# Reading the interface between a minibinder and an archaeal ArnR1-like protein

The target, an ArnR1-like winged helix-turn-helix domain-containing protein from Archaea: MSDFDYIDLEILYQAKKSKNGISPEIISKPDVFTPDIWELAEKFTTLQEKKLLSKNQEGLFKITKAGINTFWHTESPLWQNLLKLLRIKPLSDAECAMYLEEPIPAVQQALEMIREKGYVMMTPLRKDTKLLKMYEILPEGVEHVKTAGRYNLLTTKPGDKLVIELENGEGILYEIIDDLVNPLRMIMTLSKEQVNEYK

The starting minibinder, 75 residues long: MKKKVIKIKAKELDEQIELLERNPDFFERKPSNDLTEEELIEKVLMNALSDKHGISPKPVKIIVLDYMEIKKARQ

In silico complex, binder last:
């Protein structure tokens, strides 16, 4: 069971986009989404209690850093944010890109990667002259988000090494360091023989 | 605790670039798409490699940038 529903997502998304803050009365919805104003007000209060929104002196709500980290965590890979988003409801690739504020081609490639891994399924939907791709999270994708935590890719730490093998078989050796701006340090170039010693 | 070494092949990066360039929407940069073509390729490669190799996004981004510079120099 997801901690958020579609109304929560829309409120946080609109708050993220807003410069001056939002309120239940201000928030705009698509034609097919018309929630009760009292349900919206209850949601805003709940999100404030969770510290995902904060109310300013004018009575308007702004998204907090914790609120941003729900779906737009900058340290998370795009595929992980996509899985968190798709836990809410099935969405098209265009809708995913809209909510995450990411380029459509990047979202499409990330969605295809997690589809190939079995975390989501895709259903084509014809609309007008275009083929829409609707994505839905699968049980394995839900379990992956639950067990992987925020950064299942964070198995690397300072001191770990990376080797890039170039087309000619030579390479470059890097070390991960504890630096917020430049977390990699180039160590040396590698000969073909040296690259082959790394597995 | 042993130090981890991860090897990334240029072939992997080239394959991901090829997949991106074959995407029918590659030339449609919409909506919220303020990125140059190069920045888009960088972002896509970063995401693909982070997942495949279990590497944090920031180190992957640096490797991708270095690779794209090497690729330019060979053209």
């Amino acid at each position: 069971m997801s901690d958020f529903d579609y109304i929560d997502l829309e409120i946080l998304y609109q708050a993220k986009k807003s410069k001056n803050g939002i309120s239940p009365e201000i928030i705009s919805k698509p034609d097919v989404f018309t929630p009760d104003i009292w349900e919206l007000a209850e949601k805003f209060t709940t999100l404030q209690e969770k510290k995902l929104l904060s109310k300013n002196q004018e009575g308007l709500f702004k998204i907090t850093k914790a609120g941003i980290n729900t779906f737009w965590h900058t340290e998370s890979p795009l595929w992980q944010n996509l899985l968190k988003l798709l836990r809410i409801k099935p969405l098209s690739d265009a809708e995913c890109a809209m909510y995450l504020e990411e380029p459509i081609p990047a979202v499409q490639q990330a969605l295809e990667m997690i589809r190939e891994k079995g975390y989501v399924m895709m259903t084509p939907l014809r609309k007008d002259t275009k083929l829409l791709k609707m994505y839905e999270i699968l049980p394995e994708g839900v379990e992956h988000v639950k067990t992987a935590g925020r950064y299942n890719l964070l198995t690397t730490k300072p001191g770990d090494k990376l080797v890039i093998e170039l087309e000619n078989g030579e390479g470059i050796l890097y070390e991960i360091i504890d630096d917020l701006v430049n977390p990699l340090r180039m160590i040396m170039t590698l000969s073909k023989e040296q690259v082959n010693e790394y597995k | 605790m042993k130090k981890k070494v991860i090897k990334i092949k240029a072939k992997e990066l080239d394959e991901q670039i090829e997949l991106l360039e074959r995407n029918p929407d590659f030339f449609e940069r919409k909506p919220s798409n303020d990125l140059t073509e190069e920045e888009l390729i960088e972002k896509v490669l970063m995401n693909a490699l982070s997942d495949k190799h279990g590497i944090s996004p920031k180190p992957v981004k640096i490797i991708v940038l270095d690779y794209m510079e090497i690729k330019k120099a060979r053209q």

The site has three parts. The binder's N-terminal strand pairs, backbone to backbone, with target K161, V163 and E165. Its first two helices lie against the target's helical surface around L78, W79 and E102 to M113. Its third helix covers a mostly hydrophobic patch made of target L162, I164, Y174, P183 and L184.

Every structure and binding effect here is computed, not measured. Each variant is compared with the parent sequence, meaning the best design up to that point.

## 1. K to I at position 4, Q to I at position 16

The predicted effect of these two isoleucines is negative. In the parent sequence, binder K4 hydrogen bonds to the backbone of target T155 and rests against D160, while binder Q16 hydrogen bonds to target Q109. Isoleucine cannot form side-chain hydrogen bonds, which may matter at either site. The variant has no reliable docked model, so its new contacts are unknown.

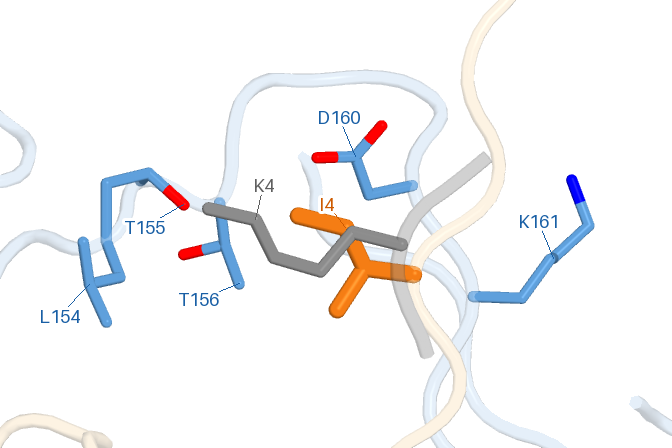
K to I at position 4, with the old side chain in gray, the new one in orange, and target residues including T155, D160 and K161 in blue. These views use one predicted model apiece and draw its polar contacts as dashes; the text follows the consensus of the predictions, so the two can differ.

## 2. A to S at position 10, K to F at position 30

This pair is level with the parent sequence by the score and is not kept. Binder S10 preserves alanine's contacts and adds hydrogen bonds to the backbone of target E165 and E167. Binder F30 only grazes target E101 and E102, where lysine had no stable contact. A hydrogen bond from binder Q16 to target Q109 disappears, so gains and losses may cancel.

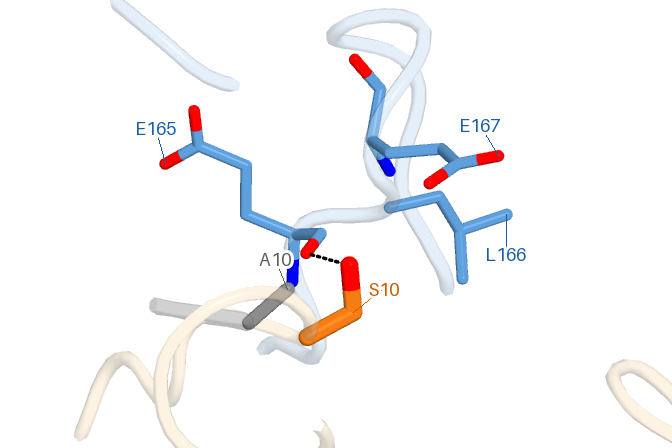
A to S at position 10, beside target E165, L166 and E167.

## 3. I to K at position 8, R to S at position 74

Together these changes are predicted to impair binding severely, and the binder cannot be placed with confidence. Binder I8 pairs through its backbone with target V163 and E165, and binder R74 forms a salt bridge with target E167. Serine cannot keep that bridge, and a charge at position 8 may unsettle the strand. Their shares of the loss cannot be separated.

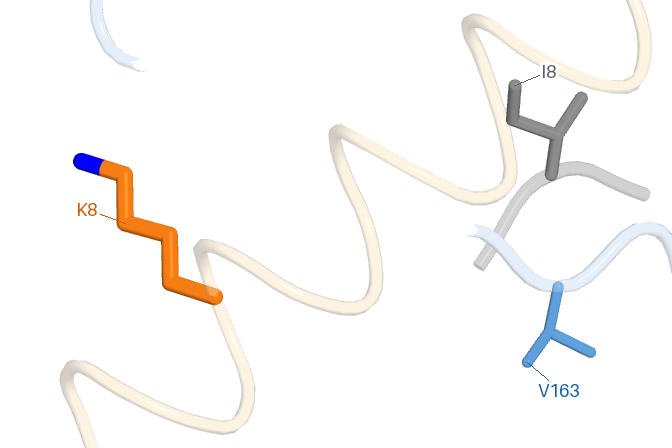
I to K at position 8 near target V163, with the variant overlaid on the parent sequence's pose.

## 4. I to Y at position 8, Y to K at position 67

The variant underperforms in silico and gives no dependable complex. Binder Y67 originally leans on target I164, a nonpolar partner poorly matched to lysine. At binder position 8, tyrosine puts a bulky ring on the paired strand. Either could be responsible.

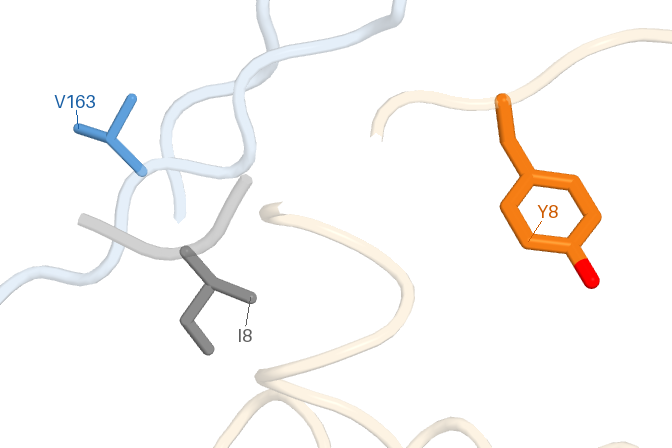
I to Y at position 8 near target V163, superimposed on the parent sequence's pose.

## 5. K to Y at position 4

Tyrosine alone at this position has a strongly negative predicted effect. Binder K4 sits just ahead of the strand, contacting target T155, D160 and K161. A rigid, neutral ring probably suits this spot less than a flexible, positive side chain beside an aspartate, although there is no trustworthy bound model to check.

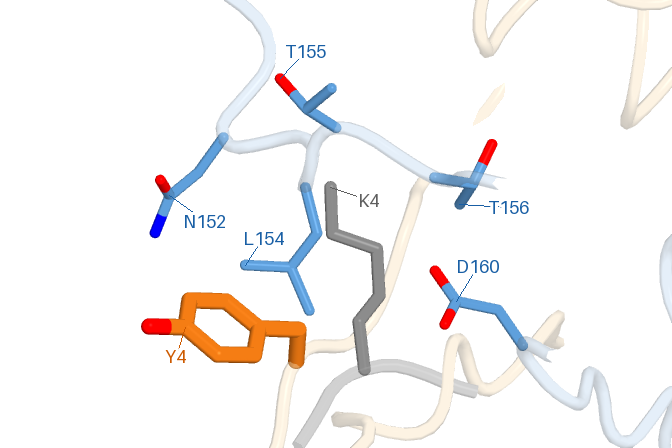
K to Y at position 4, among target L154, T155, T156 and D160.

## 6. G to N at position 54

Asparagine here is predicted to improve binding greatly, and this variant becomes the parent sequence. Binder G54, in the loop between the second and third helices, offered only a backbone hydrogen bond to target T155. N54 keeps that bond, rests against the same threonine, and adds hydrogen bonds to target W79 and Q80. Nearby, binder D51 gains bonds to the backbone of target L78 and W79. The small amide, which can both donate and accept hydrogen bonds, appears to tie two parts of the site together.

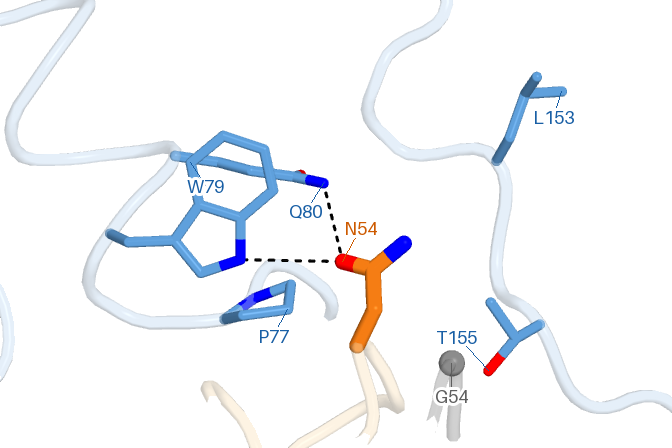
G to N at position 54, with target W79, Q80 and T155.

## 7. L to A at position 40, P to I at position 59

This combination is inferior by the score. Binder L40, in the second helix, touches target P103, and alanine no longer reaches it. Binder P59, early in the third helix, nestles against target I176, P183 and L184, whereas isoleucine retains only L184. Both changes thin out nonpolar contact, which gains elsewhere apparently fail to offset.

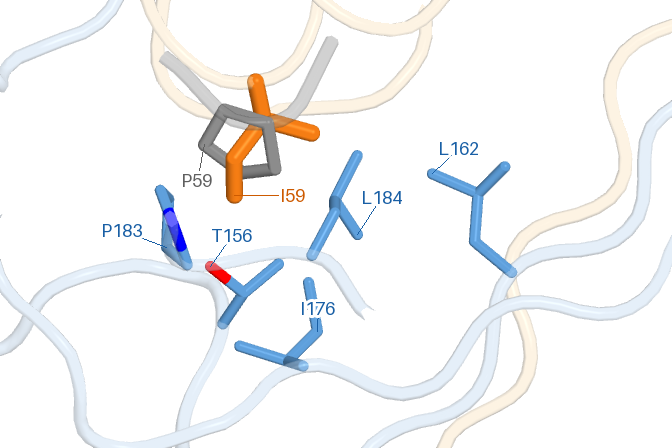
P to I at position 59, facing target I176, P183 and L184.

## 8. I to T at position 8

Threonine underperforms by a wide margin in silico, leaving the docking uncertain. The contacts do not explain this, since binder I8 meets the target through backbone bonds that threonine could also make. Its hydrophobic side chain may instead hold the binder's strand in place, which would also fit the losses in the variants carrying lysine or tyrosine there.

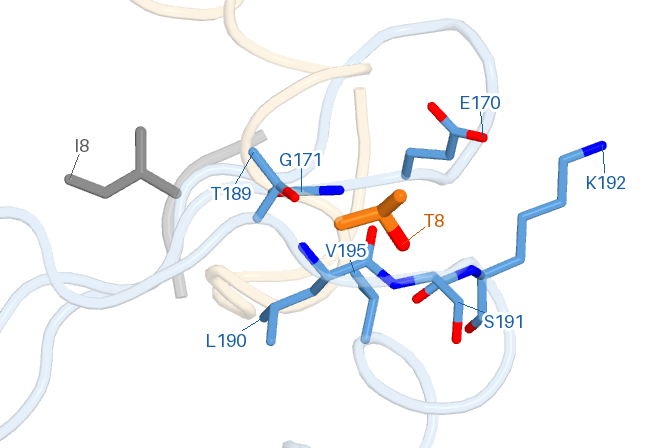
I to T at position 8, overlaid on the parent sequence's pose, with target E170, G171, T189 to K192 and V195.

## 9. K to D at position 43

The predicted effect of this charge reversal is strongly negative. Binder K43, on the second helix, forms a salt bridge with target E102 and lies along P103. No convincing complex emerges with aspartate, plausibly because it replaces attraction to the glutamate with repulsion.

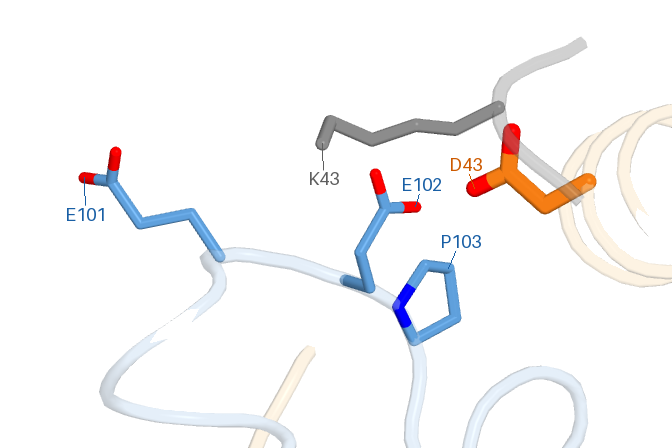
K to D at position 43, opposite target E101, E102 and P103.

## 10. S to G at position 50

Glycine at this position is predicted to impair binding sharply, with no well-defined bound arrangement. Binder S50 only brushes target P77, too little contact to account for the result. Glycine favors helices poorly, so it may loosen the second helix right beside binder D51.

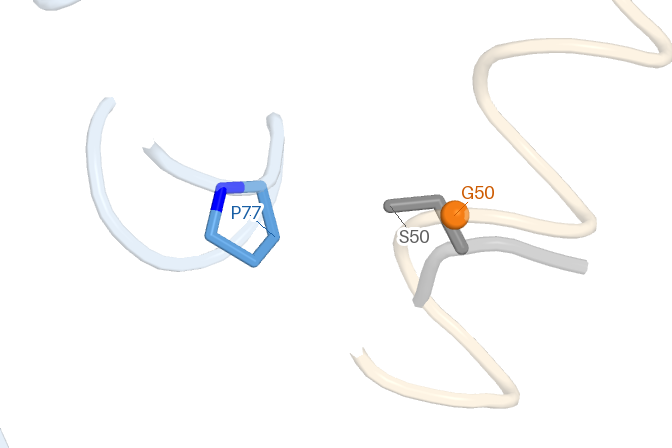
S to G at position 50, next to target P77.

## 11. I to F at position 6, K to G at position 58

This variant outperforms the parent sequence in silico, and both changes are carried forward. Binder F6 keeps the strand pairing with target K161 and V163, but its side chain meets T156 and D160 instead of L162. Binder G58 gives up lysine's hydrogen bond to the backbone of target L180 and most of its contact with P183. Meanwhile, binder S56 gains hydrogen bonds to target T156. The loop may be settling differently, but neither change can be credited alone.

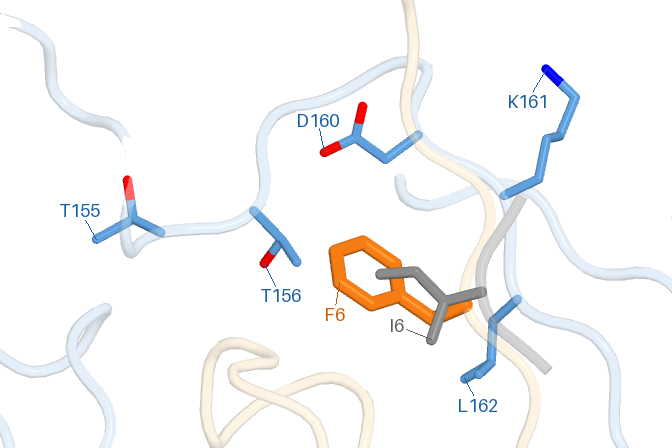
I to F at position 6, with target T156, D160 and L162.

## 12. K to I at position 4, P to V at position 59

By the score, these changes give an inferior design. Binder I4 makes only glancing contact with target D160 and K161, losing the backbone hydrogen bonds that lysine had. Binder V59 still meets target P183 and L184 but misses I176. Both losses echo earlier variants at these positions, and either may contribute.

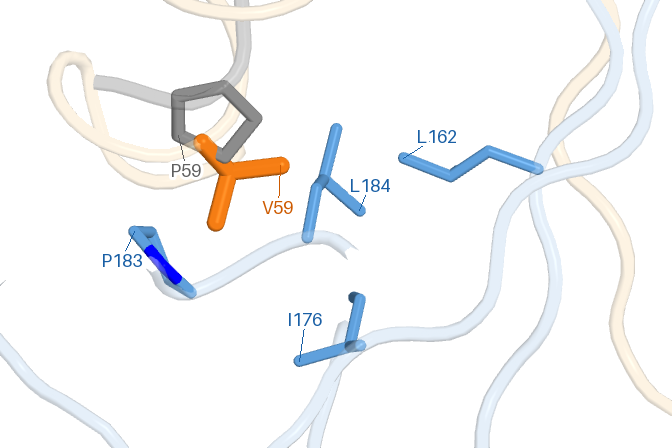
P to V at position 59, near target L162, I176, P183 and L184.

## 13. F to I at position 6, I to L at position 63

The predicted effect is positive, making this the new parent sequence. Restored binder I6 touches both T156 and L162 on the target, with the strand pairing intact. Binder L63 keeps target L162 and Y174 but lets go of I164 and L184. Binder K4 and N54 each gain a hydrogen bond to the backbone of target T155. A better overall fit may outweigh the smaller footprint at position 63, although the two changes are not tested separately.

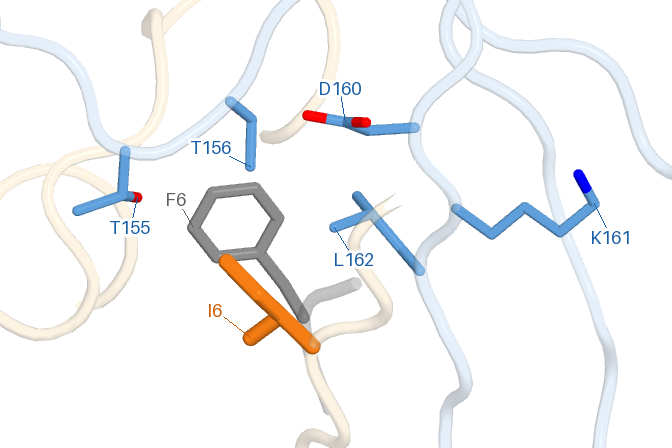
F to I at position 6, alongside target T155, T156 and D160 to L162.

## 14. K to F at position 7, N to G at position 54

These two changes are predicted to impair binding. Binder F7 still lies against target V163, but loses lysine's salt bridge with E165 and its hydrogen bonds to the backbone of V195 and Y198. Binder G54 retains a backbone bond to target T155 while surrendering W79 and Q80. Variant 6 suggests that removing the asparagine is costly, but the separate effect of phenylalanine is unknown.

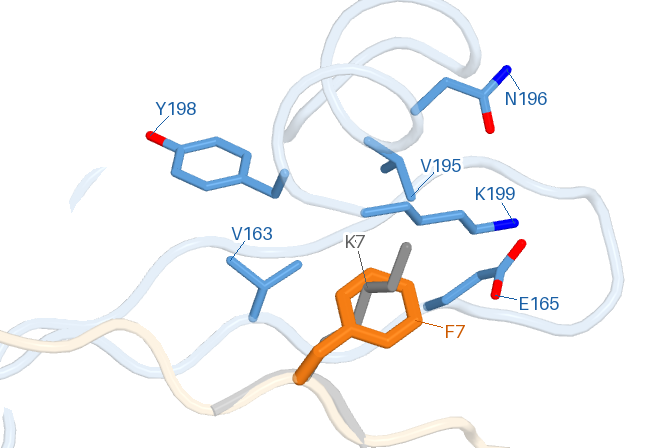
K to F at position 7, surrounded by target V163, E165, V195 and Y198.

## 15. N to H at position 54

Histidine underperforms asparagine in silico. Binder H54 leans on target L154, and the hydrogen bonds to W79, Q80 and T155 are gone. Binder D51 also loses its bond to the backbone of target W79. Polarity alone seems insufficient, probably because the larger ring cannot reproduce the amide's geometry.

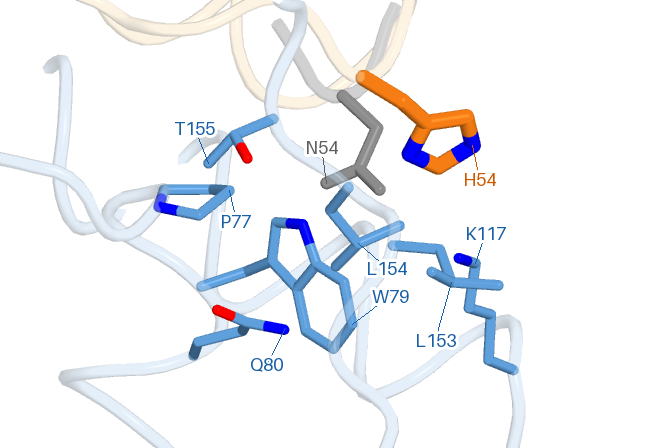
N to H at position 54, with target W79, Q80, L154 and T155.

## 16. K to R at position 4, I to V at position 6

The predicted effect is neutral, so the parent sequence stays. Binder R4 reproduces lysine's hydrogen bonds with target T155, D160 and K161. Binder V6 keeps the strand pairing and target L162, though it no longer reaches T156. Preserving positive charge at one position and a branched hydrophobic side chain at the other probably explains the tolerance.

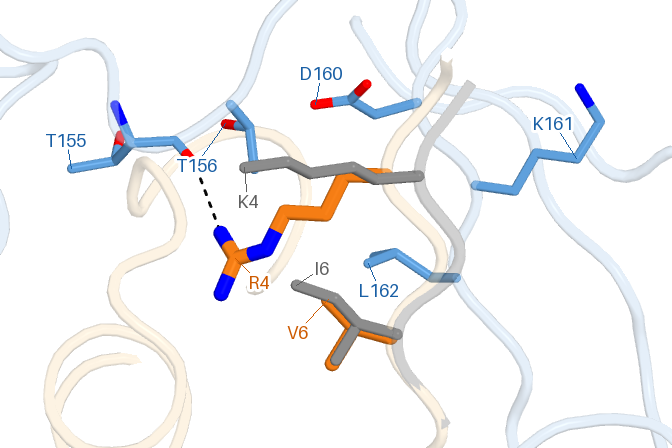
K to R at position 4 and I to V at position 6, beside target T155, T156 and D160 to L162.

## 17. Y to R at position 67

Arginine is far inferior by the score. Binder Y67, on the third helix, covers target I164 and L166, whereas R67 hardly reaches L166. A charged group is likely a poor substitute for an aromatic ring on this nonpolar surface. More distant contacts also go, including those of binder L20 and V44 with target P105, suggesting a wider shift.

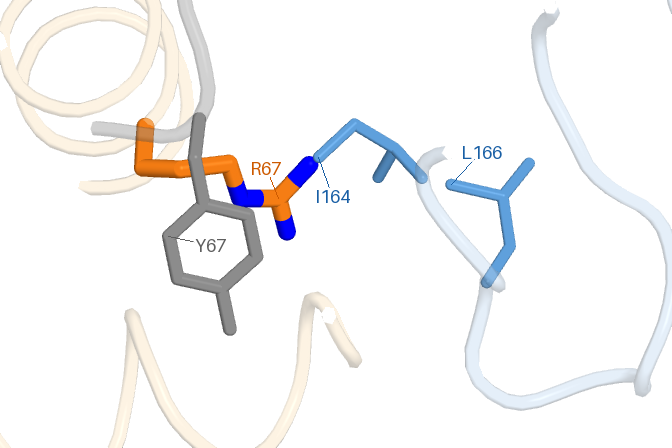
Y to R at position 67, facing target I164 and L166.

## What this target wants from a binder

The best design overall is variant 13: MKKKVIKIKAKELDEQIELLERNPDFFERKPSNDLTEEELIEKVLMNALSDKHNISPGPVKILVLDYMEIKKARQ

It is far superior to the start by the score and carries G to N at position 54, K to G at position 58 and I to L at position 63. Its interface is modelled with confidence.

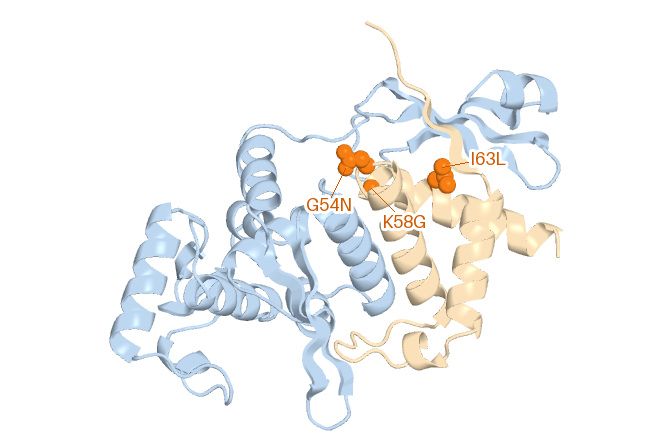
The final complex, with the target in pale blue, the binder in pale orange, and side chains that differ from the start as orange spheres.

The predictions favor a binder strand paired with target K161 to E165. Along it, they prefer a long, positive side chain at position 4, an aliphatic one at 6 and isoleucine at 8, with lysine at 7 supplying a salt bridge to target E165.

On the helical side, they favor a positive charge at binder position 43, opposite target E102, and asparagine at binder position 54 to link target W79 and Q80 with T155. That asparagine is the only gain isolated by a single change. Against the hydrophobic patch, the preferred designs present binder P59, L63 and Y67.

The predictions argue most clearly against tyrosine at binder position 4, threonine at 8, aspartate at 43, glycine at 50, histidine at 54 and arginine at 67. Shortening binder L40 or replacing K7 or P59 also looks unfavorable, though that evidence comes only from paired changes.